Q: The target is a PadR family transcriptional regulator from an Omnitrophica bacterium: MKFRKELLGGTTGTLILSILSRSPAHGYEIVRAINEESSGLLEWKEATIYPALHRLEKSGYLKGHWQEIPNGRKRRVYSLTSSGKKALNDQSREWEQYSSIVNRVLGVNHV

The starting design is a 67-residue minibinder: SPEDDIADFADELADAEELSPRTARRIAAPFERAGGPDPFDDDGDDPEWAEAMRLFRELRDEDRLAQ

Predicted starting complex, target first:
């Protein structure tokens, strides 16, 4: 990964909500989905997603539920709340506007 | 409830990171008290959040050496 911190800052929460908007998921699935969709360039680490999930849940944007898995263990599955869906929409719109402006100033086409 | 949320976070950490329950609770507590800025601003400018992350790495490493 070679992206500067300033480009990456502030997107972690939005990307988590985006994955959860497709279906409920546990933390490992979220990390894997992001790494697959970014072709590994974002390099998300499993250990650091759980604090981010906790902060989003504490803020009311998602809700976790324990689910049994085949080995008799439990994993916490997260799903969006209505506030989480609204936040995803707001953050996505803001990013779309920002990225559109940057692309225009830089003279790059990004569809 | 808020108390259940903290316990759930610690339990998830213990399972996901294969940590002792005691270590998981020690890691979880700073994140609960680090109110942090907007959850969509995760660039490390919050010193309480940064300290919580530093402690997380330190305690996790310590727990693994003890095992």
């Amino acid at each position: 990964m070679k992206f500067r911190k300033e480009l990456l800052g502030g997107t972690t929460g939005t990307l988590i909500l985006s994955i959860l908007s497709r279906s409920p998921a546990h933390g490992y699935e979220i990390v894997r989905a992001i790494n697959e969709e970014s072709s590994g360039l974002l390099e998300w680490k499993e250990a650091t997603i759980y604090p981010a999930l906790h902060r989003l849940e504490k803020s009311g944007y998602l809700k976790g539920h324990w689910q049994e898995i085949p080995n008799g263990r439990k994993r916490r599955v997260y799903s969006l709340t209505s506030s989480g869906k609204k936040a995803l929409n707001d953050q996505s719109r803001e990013w779309e506007q920002y990225s559109s402006i940057v692309n225009r100033v830089l003279g790059v086409n990004h569809v | 409830s808020p108390e259940d949320d903290i316990a759930d976070f610690a339990d998830e950490l213990a399972d996901a990171e294969e940590l002792s329950p005691r270590t998981a609770r020690r890691i979880a507590a700073p994140f609960e008290r680090a109110g942090g800025p907007d959850p969509f601003d995760d660039d490390g400018d919050d010193p309480e959040w940064a300290e919580a992350m530093r402690l997380f790495r330190e305690l996790r490493d310590e727990d693994r050496l003890a095992q």

Where do they meet?

A: The binder's three helices gather against the target helix bearing Tyr50, Pro51, His54 and Arg55. Helix 1 also reaches the target strands around Trp66 and Arg76, while a binder loop lies against target Leu56 and Tyr61. All structures and outcomes here are computational predictions assessed at the interface, not measurements.

Q: What do F31I and F40W do together?

A: Binder Phe31, in helix 2, rests on target Pro51, and the binder's loop residue Phe40 sits among target Gly13, Leu17, Leu56, Tyr61, Ala87 and Gln91. The variant is predicted to bind more weakly. Trp40 trades target Leu56 for Thr14, Ile31 keeps Pro51, and binder Asp8 loses its hold on target Trp66. The larger ring may shift the binder, though either replacement could be responsible.

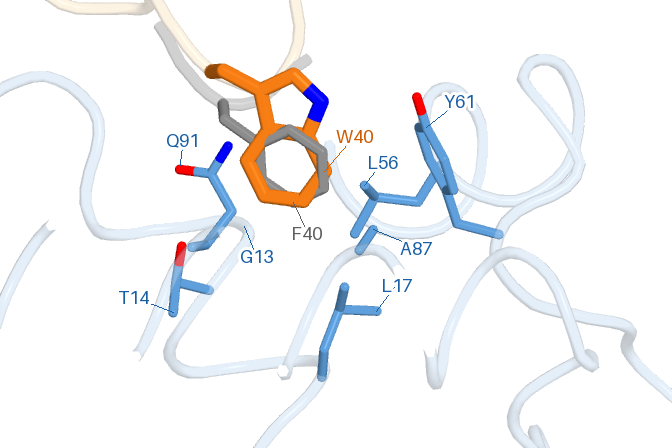
F40W among target Leu17, Leu56 and Tyr61, with the old side chain gray, the new one orange and target residues blue. Dashes in these pictures mark polar contacts in a single prediction; the discussion ignores those that don't recur across predictions.

Q: And G35P?

A: Gly35, in the binder's loop, grazes target Lys58. Predicted binding is essentially unchanged, so the start remains the running best. Proline only brushes target Arg55 and Lys58, probably too lightly to matter.

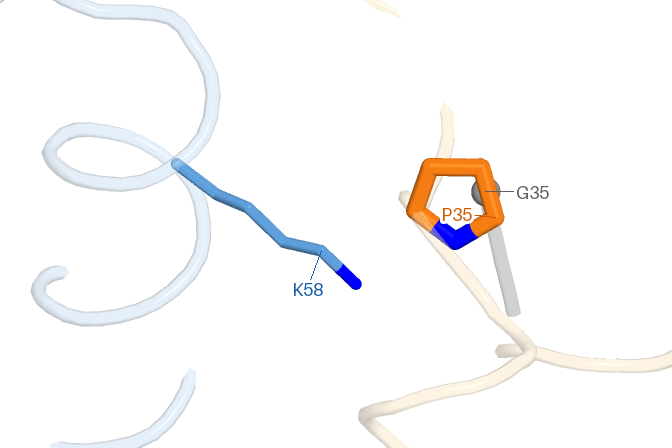
G35P beside target Lys58.

Q: What about F9T with D42T?

A: Binder Phe9, in helix 1, lies against target Tyr50, Pro51 and His54, while the loop's Asp42 forms a salt bridge with target Arg55. The modelled interaction gets much weaker, with no reliable placement for the binder. Threonine supplies neither a broad ring nor a charge, and either loss could matter.

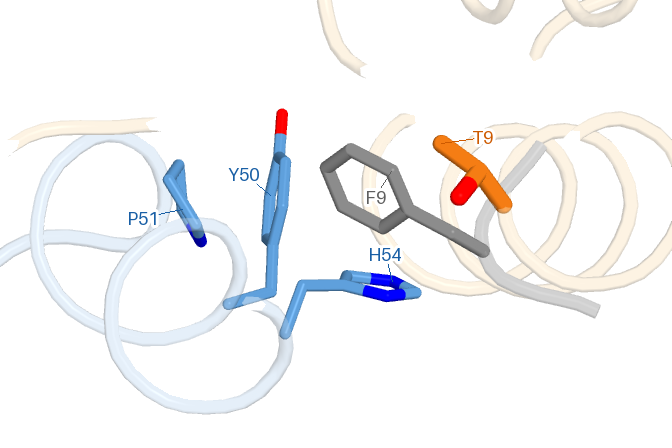
F9T near target Tyr50, Pro51 and His54.

Q: How do D8E and R60K fare?

A: Binder Asp8, in helix 1, hydrogen-bonds to target Trp66 and pairs with target Arg76. Arg60, in helix 3, skims target Ala47. The pair is predicted to diminish binding sharply. The binder's position becomes uncertain although both charges are kept, suggesting that side-chain geometry matters too.

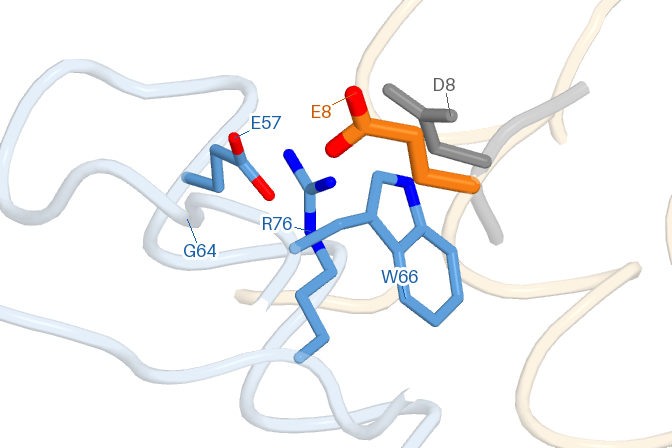
D8E, overlaid on the earlier design's pose, near target Trp66 and Arg76.

Q: What happens with F56I?

A: Phe56, in binder helix 3, covers target Ala47 and Pro51. This variant is predicted to bind far more weakly, and no dependable arrangement emerges. Isoleucine is also hydrophobic, so the ring's reach and flat face probably count.

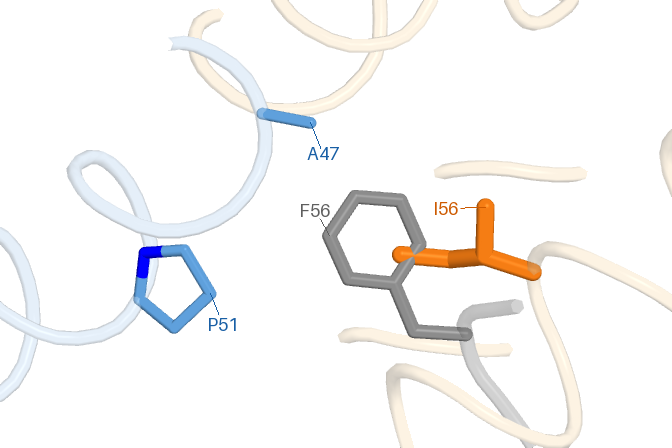
F56I, overlaid on the earlier design's pose, beside target Ala47 and Pro51.

Q: And W49R with M53T?

A: Both sit in binder helix 3 against target Pro51, and Trp49 also meets target Arg55. The modelled interaction gets far weaker, leaving the pose unresolved. Together the replacements probably strip nonpolar cover from Pro51 and put a positive charge beside Arg55.

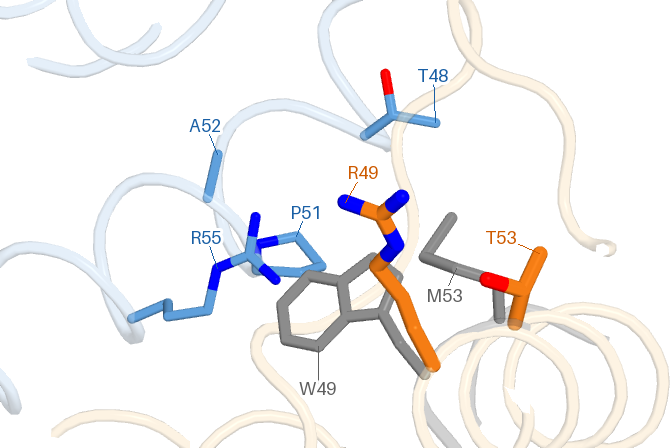
W49R and M53T, overlaid on the earlier design's pose, near target Pro51 and Arg55.

Q: What of E12L with L13V?

A: In binder helix 1, Glu12 contacts target Tyr50 and Arg76 and hydrogen-bonds to target Tyr78, while Leu13 just reaches Tyr50. These replacements are predicted to diminish binding. The new contacts are uncertain, but leucine's inability to make that hydrogen bond may contribute.

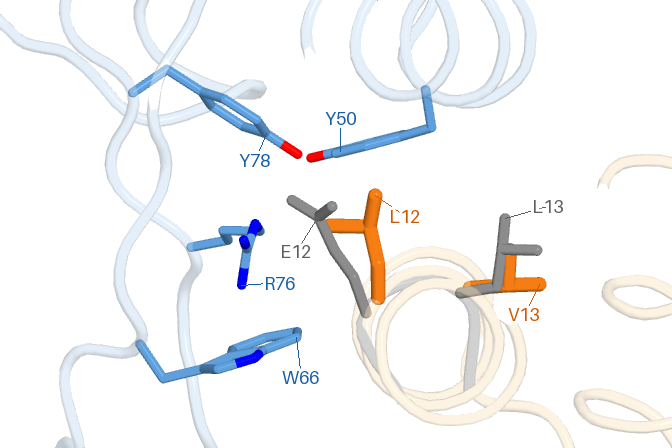
E12L and L13V near target Tyr50, Arg76 and Tyr78.

Q: What does R57E do?

A: Arg57, in binder helix 3, has no consistent contact with the target. The variant is predicted to bind more tightly and becomes the running best. The glutamate has no stable partner either, though binder Asp42 now meets target Gly9. The charge reversal may suit a site rich in arginine and lysine, but direct contacts do not explain the gain.

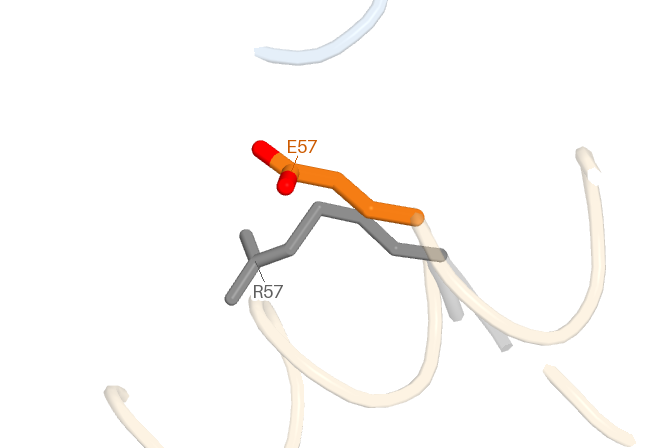
R57E, with no target residue close enough to be drawn.

Q: On that background, what about E12L with R60Y?

A: Binder Glu12 still hydrogen-bonds to target Tyr78, and binder Arg60 grazes target Ala47. The modelled interaction gets weaker. Leu12 touches target Tyr50, Trp66 and Arg76 but loses Tyr78, and Tyr60 finds no lasting partner. Binder Asp8 also loses its hydrogen bond and salt bridge, so a disrupted polar network is a plausible cause.

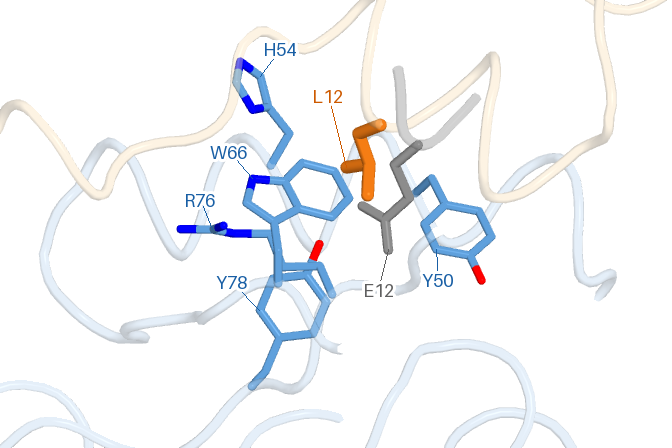
E12L among target Tyr50, Trp66, Arg76 and Tyr78.

Q: And I6V with E12Q?

A: In binder helix 1, Ile6 brushes target His54, and Glu12 meets target Tyr50, Arg76 and Tyr78. This combination is predicted to bind more weakly. Gln12 keeps the Tyr78 hydrogen bond but exchanges Arg76 for target Trp66, while Val6 makes no regular contact. The charge at position 12 may therefore matter, though it is not tested alone.

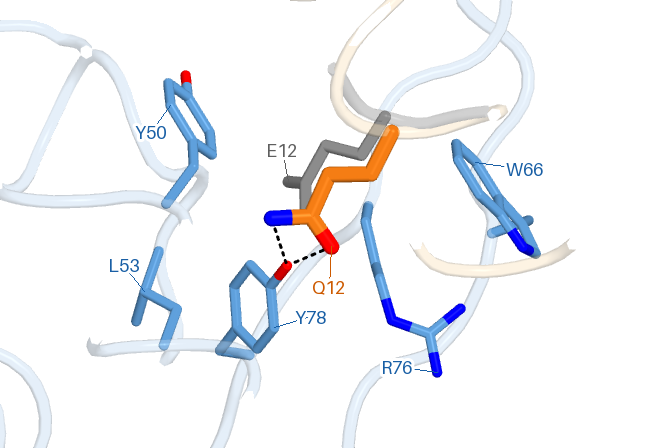
E12Q near target Tyr50, Trp66, Arg76 and Tyr78.

Q: How about D15E with E17L?

A: Further along binder helix 1, Asp15 forms a salt bridge with target Arg73, and Glu17 lightly touches target Glu46, Ala47 and Tyr50. The pair is predicted to boost binding, and both are carried forward. Glu15 keeps the bridge, adds a backbone hydrogen bond with Arg73 and reaches target Lys74. Binder Leu17 settles against Glu46 and Tyr50. Elsewhere, binder Met53 meets Ala47 and binder Arg64 pairs with Glu46. Longer reach and the removal of an acid near Glu46 may both help.

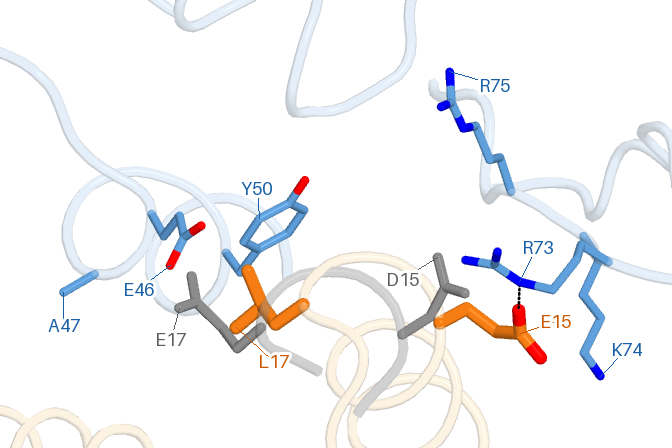
D15E and E17L near target Glu46, Tyr50, Arg73 and Lys74.

Q: What comes of E18R with P37G?

A: Both lie in binder loops, Glu18 at the fringe of target Arg73 and Pro37 at the fringe of target Ser59. The modelled interaction stays about the same, and neither replacement is kept. Arg18 has no persistent partner and Gly37 only skims target Arg55, so these positions appear peripheral.

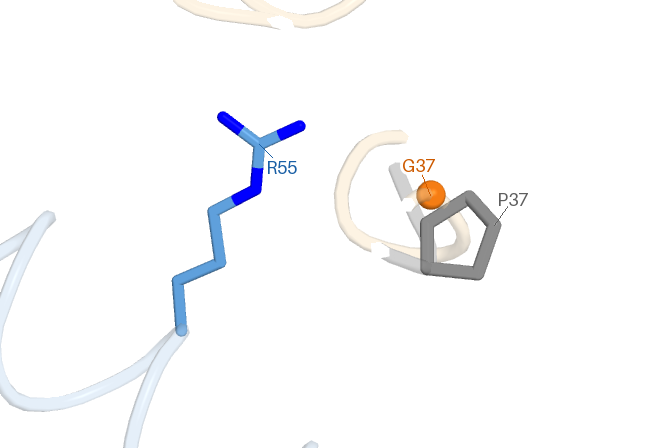
P37G beside target Arg55.

Q: What follows from L17K?

A: Binder Leu17 lies against target Glu46 and Tyr50. With lysine, the modelled interaction gets much weaker, and the binder cannot be placed reliably. Although lysine could in principle pair with Glu46, this spot seems to prefer nonpolar packing.

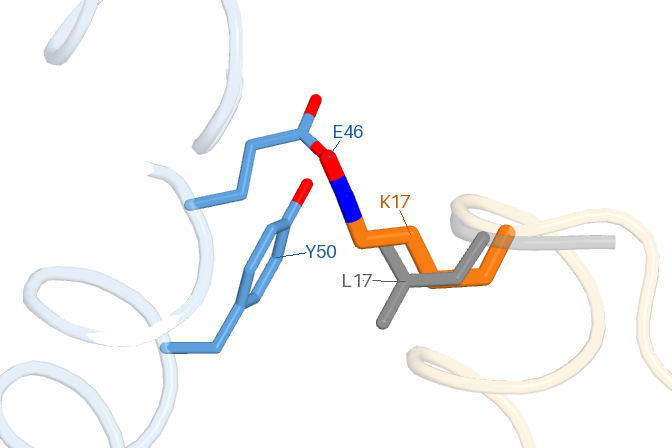
L17K near target Glu46 and Tyr50.

Q: And F9R with P39V?

A: Binder Phe9 rests on target Tyr50, Pro51 and His54, and the binder's loop residue Pro39 nestles against target Arg55, Leu56 and Tyr61. The variant is predicted to bind far more weakly, and its contacts cannot be assigned with confidence. Arginine puts a charge where a nonpolar ring sits, and valine gives up proline's constraint on the loop, so either could upset the fit.

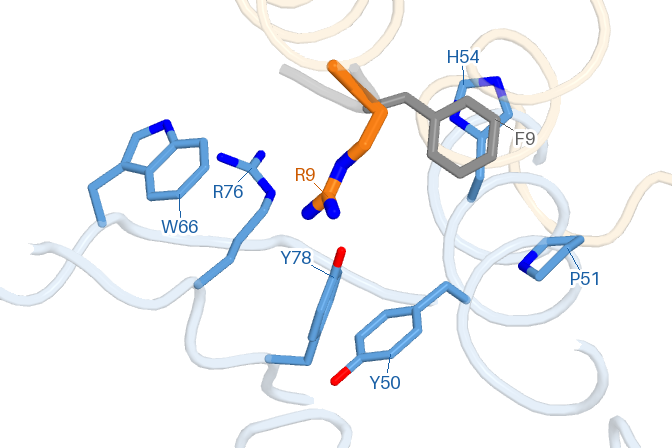
F9R, overlaid on the earlier design's pose, near target Tyr50, Pro51 and His54.

Q: What do E32F and E57R do?

A: Glu32, in binder helix 2, hydrogen-bonds to target His54 and forms a salt bridge with target Lys58, while binder Glu57 just reaches target Ala47. Together the replacements are predicted to diminish binding greatly. Phe32 leans on His54 but makes neither polar link, and Arg57 has no regular contact. Binder Asp8, Phe9 and Met53 each lose some packing too. The broken links may contribute, as may undoing the earlier charge reversal at position 57.

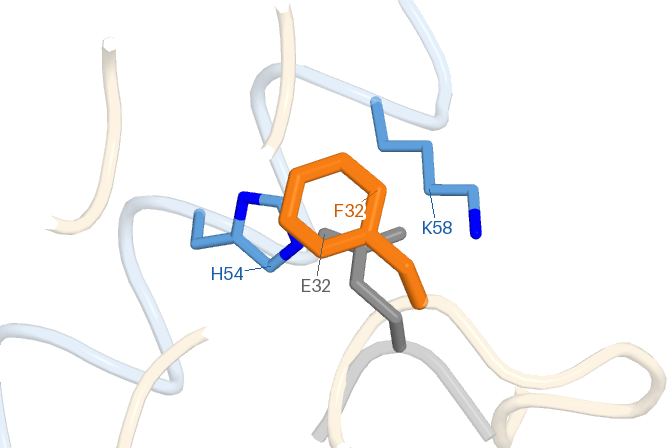
E32F beside target His54 and Lys58.

Q: How does F9Y with E12D fare?

A: Binder Phe9 covers target Tyr50, Pro51 and His54, and binder Glu12, a helical turn away, meets target Tyr50, Arg76 and Tyr78. The modelled interaction gets far weaker. Asp12 keeps those partners, including the Tyr78 hydrogen bond, but Tyr9 slips off Pro51. Binder Asp8 stops packing against target Trp66, and binder Glu15 loses its backbone hydrogen bond with target Arg73. The added hydroxyl, the shorter acid or both may nudge helix 1 out of position.

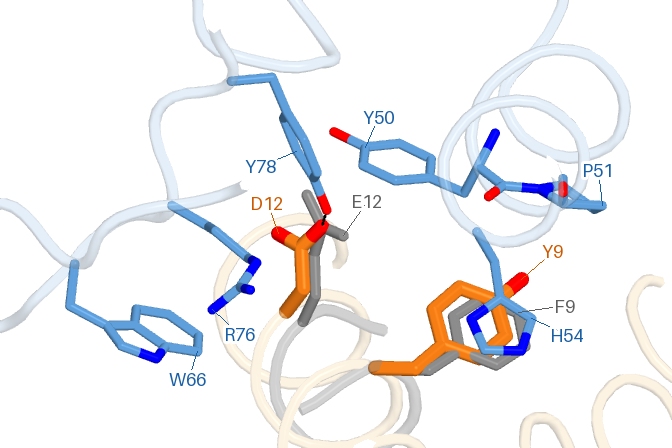
E12D and F9Y near target Tyr50, Pro51, His54, Arg76 and Tyr78.

Q: What about D8E with D38L?

A: Binder Asp8 engages target Trp66 and Arg76, and Asp38, in the binder's loop, has a backbone hydrogen bond with target Arg55. This variant is predicted to bind much more weakly. Glu8 retains the aspartate's contacts, whereas Leu38 loses the Arg55 bond and merely brushes target Tyr61. That suggests a disturbed loop, but both variants containing D8E fare badly, so the longer acid may share the blame.

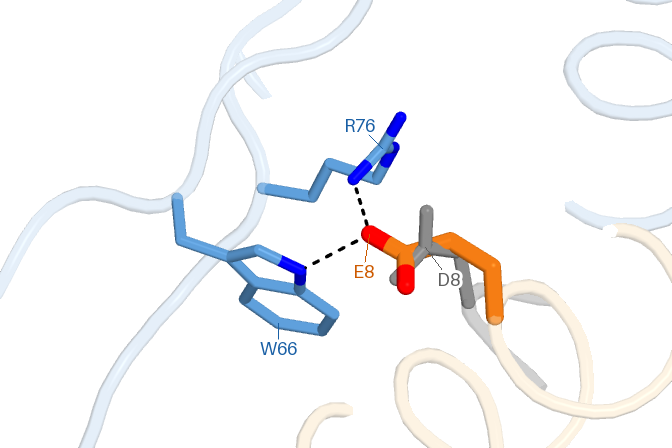
D8E beside target Trp66 and Arg76.

Q: And F31A with W49Y?

A: Binder Phe31 and Trp49 approach target Pro51 from helices 2 and 3, with Trp49 also against target Arg55. The pair is predicted to diminish binding steeply, leaving no trustworthy pose. Both side chains shrink, which probably opens a gap around Pro51 and might also loosen the binder's own fold.

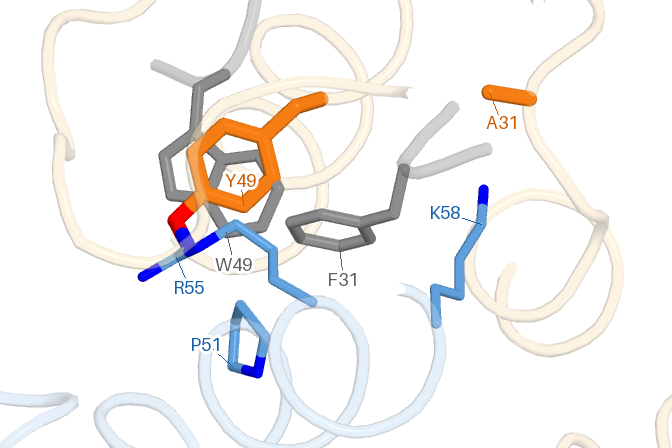
W49Y and F31A, overlaid on the earlier design's pose, near target Pro51, Arg55 and Lys58.

Q: What happens with D4E and D38N?

A: Asp4, in binder helix 1, makes no sustained contact with the target, and binder Asp38 has its backbone hydrogen bond with target Arg55. The modelled interaction gets stronger, and both replacements join the running best. Glu4 still has no partner, Asn38 keeps the bond, and binder Gly36 gains its own backbone hydrogen bond with Arg55. Asparagine may help the loop settle around that arginine, although a contribution from Glu4, which favors a helix more than aspartate does, cannot be excluded.

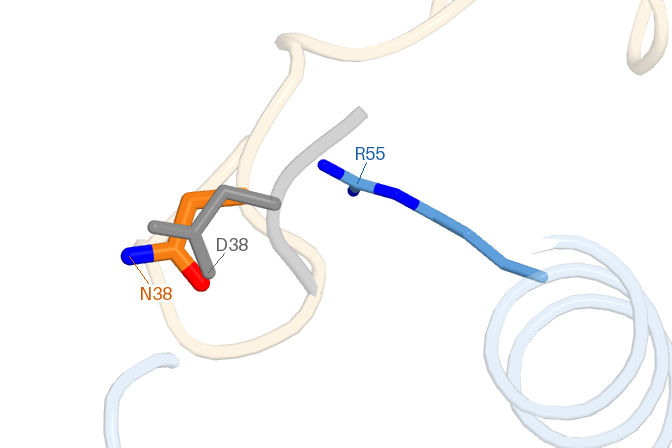
D38N beside target Arg55.

Q: Which design is best overall?

A: The one carrying D4E, D15E, E17L, D38N and R57E: SPEEDIADFADELAEALELSPRTARRIAAPFERAGGPNPFDDDGDDPEWAEAMRLFEELRDEDRLAQ

It is predicted to bind far more tightly than the start, and its interface is modelled with confidence.

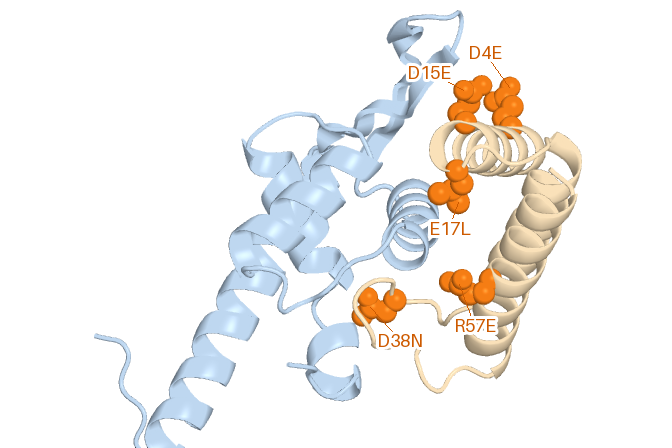
The whole final complex, with the target pale blue, the binder pale orange and the side chains that differ from the start as orange spheres.

Q: So what does this target want from a binder?

A: The predictions favor broad nonpolar cover over target Ala47, Tyr50 and Pro51, supplied by binder Phe9, Phe31, Trp49, Met53 and Phe56, with binder Leu17 against target Glu46 and Tyr50. The evidence is clearest for Phe56 and Leu17, since each is replaced alone. In the binder's loop, they favor keeping Pro39 and Phe40 against target Leu56 and Tyr61, with backbone hydrogen bonds from Gly36 and Asn38 to target Arg55.

Around that core, they favor binder acids of particular lengths: Asp8 for target Trp66 and Arg76, Glu12 for target Arg76 and Tyr78, Glu15 for target Arg73, and Glu32 for target His54 and Lys58. Glutamate is also preferred to arginine at binder position 57, despite little direct contact.

The changes to avoid, by these predictions, are shrinking the aromatic side chains, placing positive charges in the nonpolar patch and removing those acids. Even conservative replacements such as F9Y, E12D, D8E and F40W appear only in variants with weaker modelled binding, though always alongside a second change.